Q: How does a nanobody grip a site where exposed aromatic and aliphatic side chains lie among arginines and an aspartate? It has greasy surface to cover and charges to accommodate. The target is the DUF3562 domain-containing protein from Georgenia yuyongxinii.

Target sequence: MASRADELHQLDMIIERLAGAHAGTPREHIVATVHAAYARFDASPVRDFVPMLVERAVRRQLGSPVAQAS

Starting nanobody: QVKLQESGGGLVQPGGSLRLSCASSVPLSRALQLGWYRQAPGKQRELVAGIIDPDNTRYADSVKGRFTISRDDAKNTVFLQMNSLTTEDTAVYYCNAGIDLGGGFHHYWGQGTQVTVSS

A: The site combines helical residues R40, F41, F49, M52, L53 and R56 with loop residues S44, P45, V46 and D48. The nanobody meets it with all three CDR loops and some framework. Numbering is sequential along each chain, without an antibody scheme. All structures and binding effects here are model predictions, so experiments might show something different.

Q: What does I52V do in CDR2?

A: Computed binding goes up, and this variant becomes the current lead. Isoleucine rests against target F49, M52, L53 and R56. Valine, one carbon smaller, keeps the three hydrophobic partners, so it may fit them more comfortably.

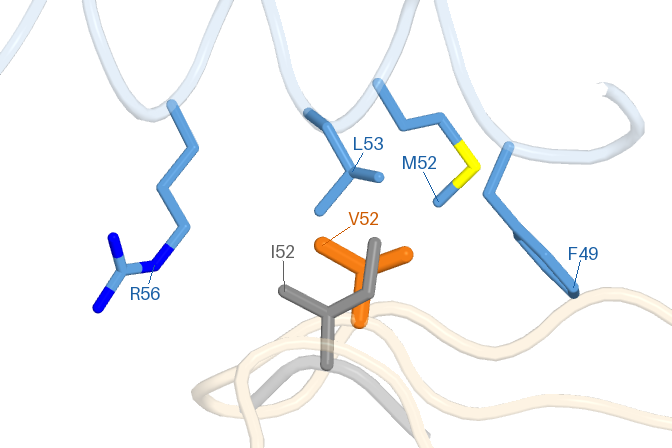
I52V beside target F49, M52, L53 and R56, with the old side chain gray, the new one orange and target residues blue. Dashes in these pictures mark polar contacts in a single prediction; the description keeps to bonds found in a majority of the models.

Q: And R58L, also in CDR2?

A: It raises computed binding and is kept. Arginine touches target F49 and hydrogen-bonds to the D48 backbone. Leucine gives up that bond but covers both F49 and M52, which suggests that nonpolar coverage is worth more here.

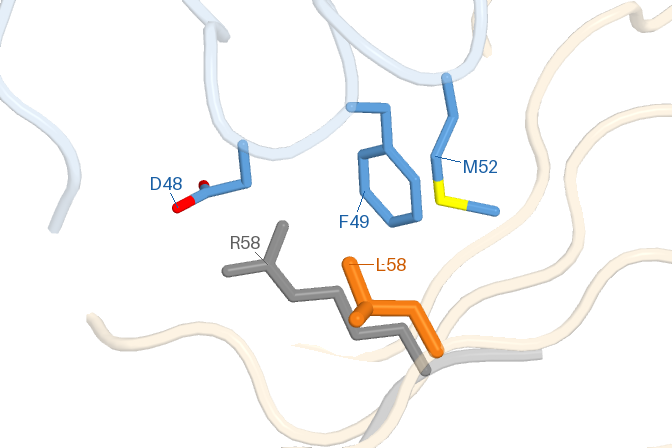
R58L with target D48, F49 and M52.

Q: What about D53G in the same loop?

A: Computed binding rises, so G53 joins the current lead. Aspartate makes a salt bridge and a backbone hydrogen bond with target R56, which glycine only grazes. The contacts do not explain the gain, though glycine might relax the loop.

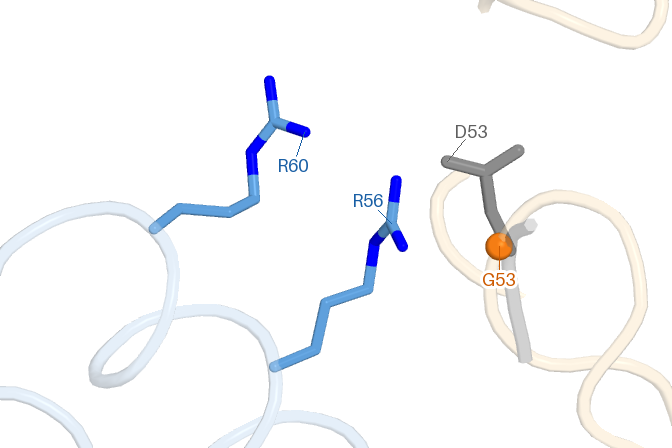
D53G with target R56 and R60.

Q: How does L32R+V52I+L58F fare?

A: Computed binding drops sharply, and the current lead stays. In it, binder L32 in CDR1 skims target L53, while binder V52 and L58 share target F49 and M52. The variant has no reliable predicted placement. Extra bulk or the new charge could be responsible, but the edits cannot be separated.

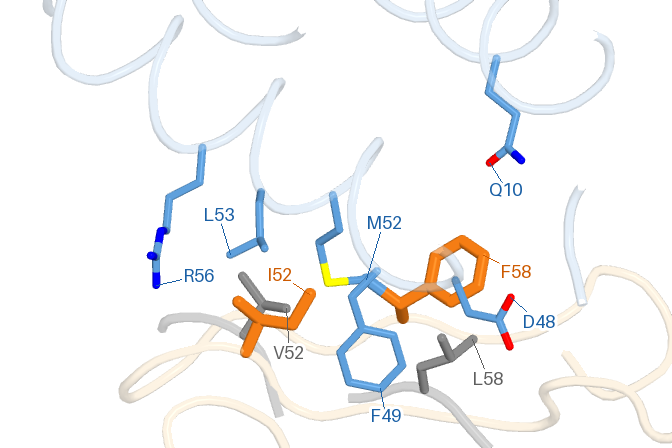
V52I+L58F with target residues including F49, M52, L53 and R56.

Q: What happens with G53D+D100Y+H107Y?

A: There is a large fall in computed binding, and nothing is kept. The tyrosines replace two CDR3 residues: D100, which pairs with target R40, and H107, which hydrogen-bonds to target S44 and touches V46. The resulting complex is too uncertain to show new contacts or assign blame.

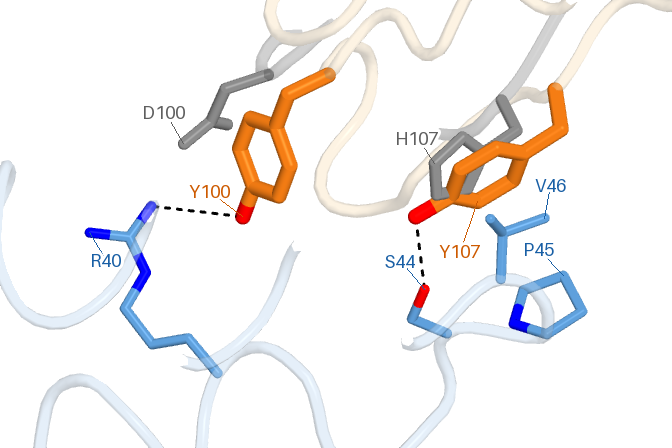
D100Y+H107Y with target R40, S44, P45 and V46.

Q: And N56Y+L58Y in CDR2?

A: Computed binding goes far down, so both are discarded. Binder Y56 touches target M52 as asparagine does, but Y58 keeps only target F49. Binder Y37 loses target F49 and binder V52 loses target L53, although binder D55 gains a salt bridge to target R56. The two rings may disturb the hydrophobic fit more than an ion pair can repay.

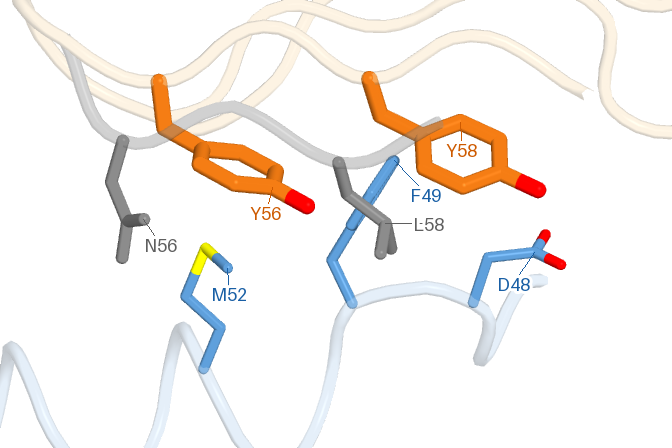
N56Y+L58Y with target D48, F49 and M52.

Q: What comes of L32S+L58E?

A: Computed binding falls steeply, leaving the current lead unchanged. Serine, like leucine, makes only glancing contact. Glutamate still lies against target F49 and M52, but binder Y37 loses F49. A carboxylate is plausibly costly on this greasy patch near target D48, though the serine may contribute too.

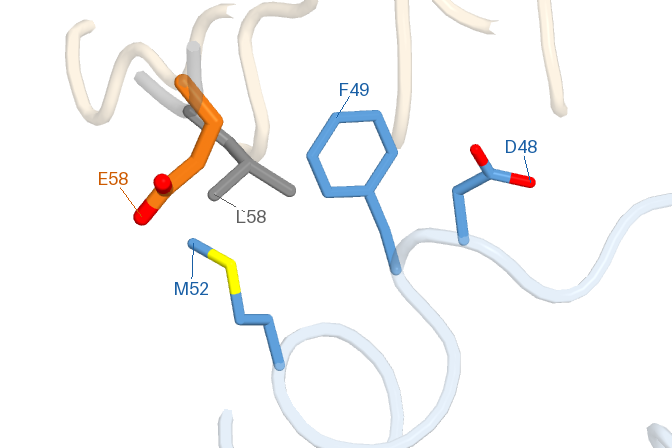
L58E with target D48, F49 and M52.

Q: How about L34F+H107I, in CDR1 and CDR3?

A: Computed binding goes up, and both edits carry forward. Either residue at binder position 34 hardly reaches target F49. Isoleucine gives up histidine's hydrogen bond to target S44 and lies against P45 as well as V46, a likely match for that nonpolar stretch of loop. Binder L32, Q33 and F105 also pick up target F41, L53 and S44, respectively. This variant alone cannot apportion the credit.

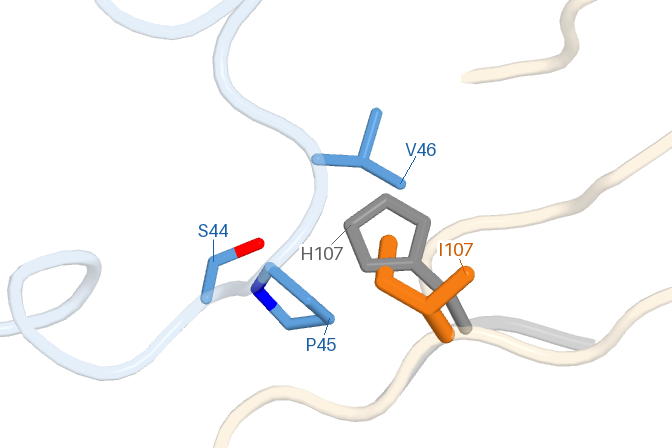
H107I with target S44, P45 and V46.

Q: What does L58E do by itself?

A: It lowers computed binding, so leucine stays. Glutamate retains target F49 and M52, but binder L32 loses target F41 and binder Y37 again loses target F49. Reaching the same neighbors is apparently insufficient when the side chain carries a charge that prefers water.

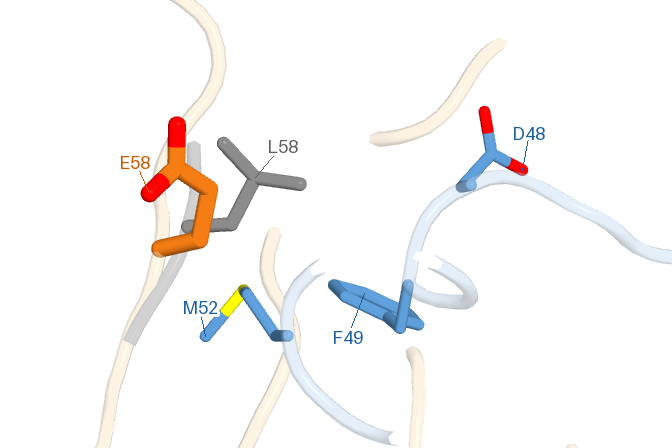
The single edit L58E with target D48, F49 and M52.

Q: And G50I in CDR2?

A: Computed binding plunges, and glycine is retained. G50 sits just within reach of target F49, and the isoleucine variant cannot be placed with confidence. The missing side chain may be what leaves room for the target's ring.

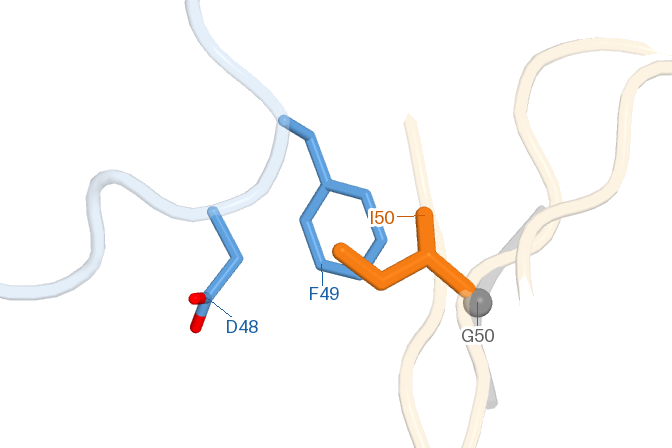
G50I overlaid on the earlier design's pose, with target D48 and F49.

Q: What is the result of L32G+Q33H+F105W?

A: Computed binding climbs, making this the current lead. In CDR1, glycine gives up leucine's contact with target F41, and histidine keeps target F49 but not L53. In CDR3, tryptophan holds target F41 and L53 while losing S44. Its broader ring may cover that pair better, but the contacts do not clearly explain the gain, and no edit is isolated.

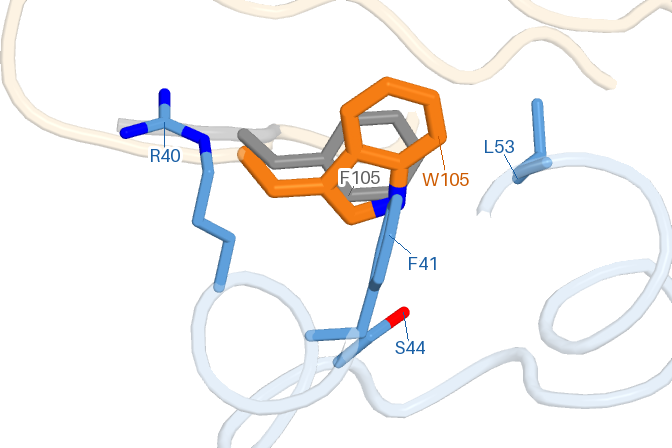
F105W with target R40, F41, S44 and L53.

Q: What about G35F+L58M?

A: The pair sends computed binding far down and is dropped. Binder G35 in CDR1 grazes target F49, and binder L58 covers F49 and M52. No trustworthy pose emerges for their replacements. A ring at 35 might crowd F49, though methionine cannot be cleared.

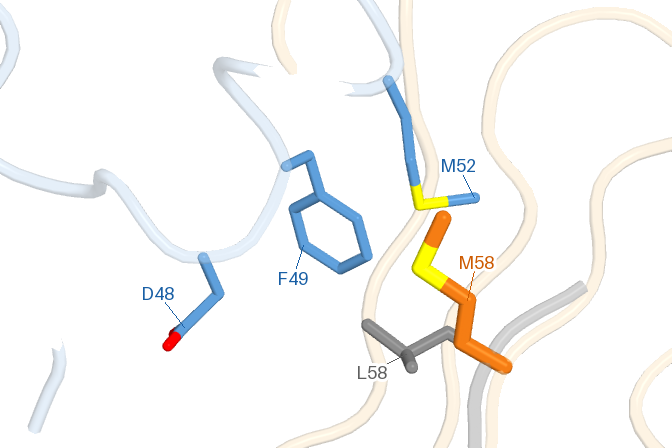
L58M overlaid on the earlier design's pose, with target D48, F49 and M52.

Q: What does the reversal F34L show?

A: Computed binding holds about level, and the current lead keeps F34. Both side chains scarcely meet target F49, while binder W105 gains a hydrogen bond to target S44 in the variant. This points to H107I as the likelier source of the gain from L34F+H107I.

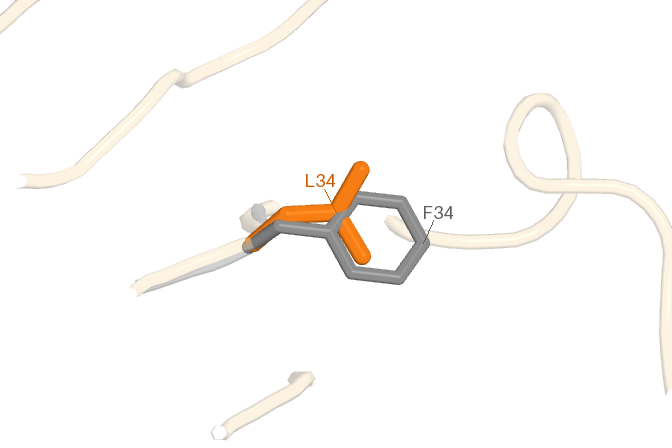
F34L, with no target residue near enough to be drawn.

Q: And G35D?

A: Computed binding goes down heavily, so G35 remains. Glycine lightly touches target F49, whereas the aspartate variant yields no dependable arrangement. With both an aromatic and an acidic replacement faring badly, lack of space is a reasonable inference.

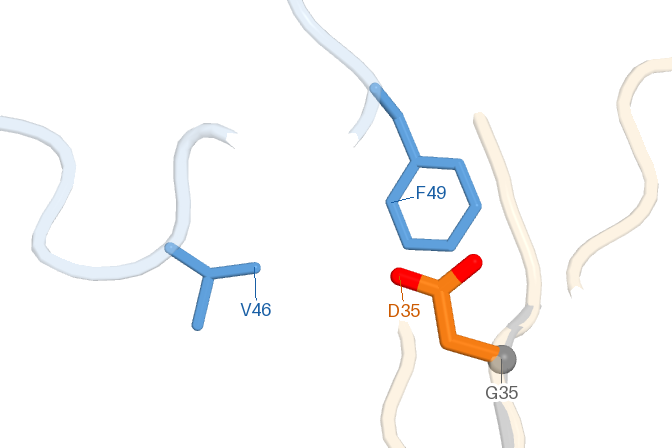
G35D overlaid on the earlier design's pose, with target V46 and F49.

Q: How does H33W in CDR1 turn out?

A: Computed binding declines, and histidine stays. Tryptophan adds target V46 and L53 to histidine's contact with F49, but binder L58 loses F49. The larger ring may win its contacts at the expense of another residue's fit.

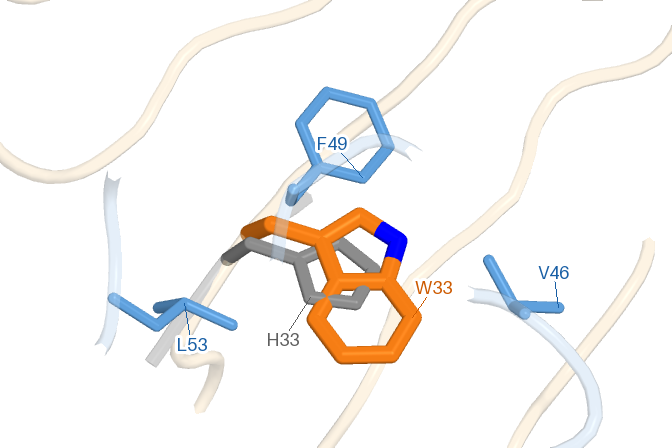
H33W with target V46, F49 and L53.

Q: What follows from D100L in CDR3?

A: Computed binding is essentially unchanged, and D100 is kept. The salt bridge to target R40 gives way to a faint touch, while binder W105 gains a hydrogen bond to target S44. Either the bridge contributes little or its loss is offset.

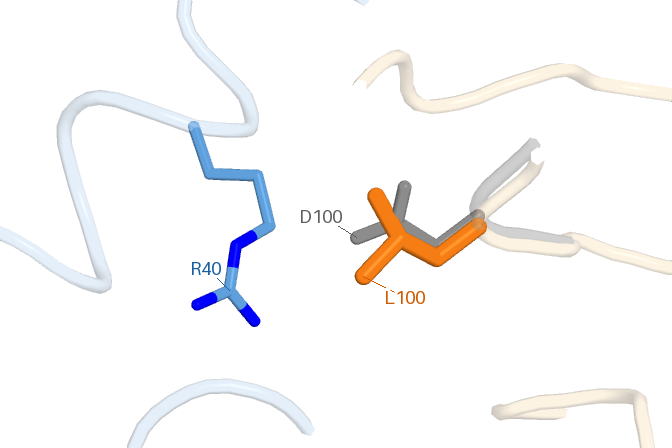
D100L with target R40.

Q: Which design is best overall?

A: It is the one carrying L32G+Q33H+L34F+I52V+D53G+R58L+F105W+H107I. Its computed binding is far above the starting nanobody's, and its interface is predicted with confidence.

Final sequence: QVKLQESGGGLVQPGGSLRLSCASSVPLSRAGHFGWYRQAPGKQRELVAGIVGPDNTLYADSVKGRFTISRDDAKNTVFLQMNSLTTEDTAVYYCNAGIDLGGGWHIYWGQGTQVTVSS

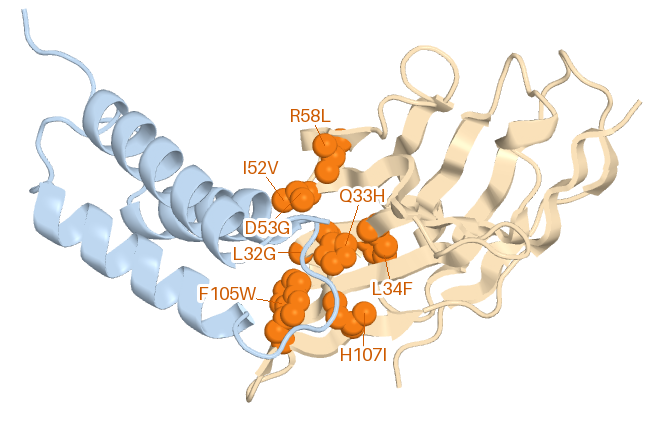
The whole final complex, with the target pale blue, the binder pale orange and side chains that differ from the start as orange spheres.

Q: So what does this target want from a binder?

A: The predictions favor a close, mostly nonpolar enclosure of target F49, formed by binder H33, V52 and L58 with framework Y37 and L47. Modest aliphatic side chains suit positions 52 and 58, which also cover target M52, and Y37 adds a hydrogen bond to target D48. In CDR3, they favor an aromatic at 105 over target F41 and L53, and probably an aliphatic at 107 over target P45 and V46, with framework W109 also meeting V46.

Salt bridges appear less important, since the binder can lose those at 53 and 100 without a predicted penalty. The predictions argue against replacing glycine at binder positions 35 and 50, placing a charge at 58, or enlarging 33 to tryptophan. Aromatics at 58 also look unfavorable, although they appear only alongside other edits.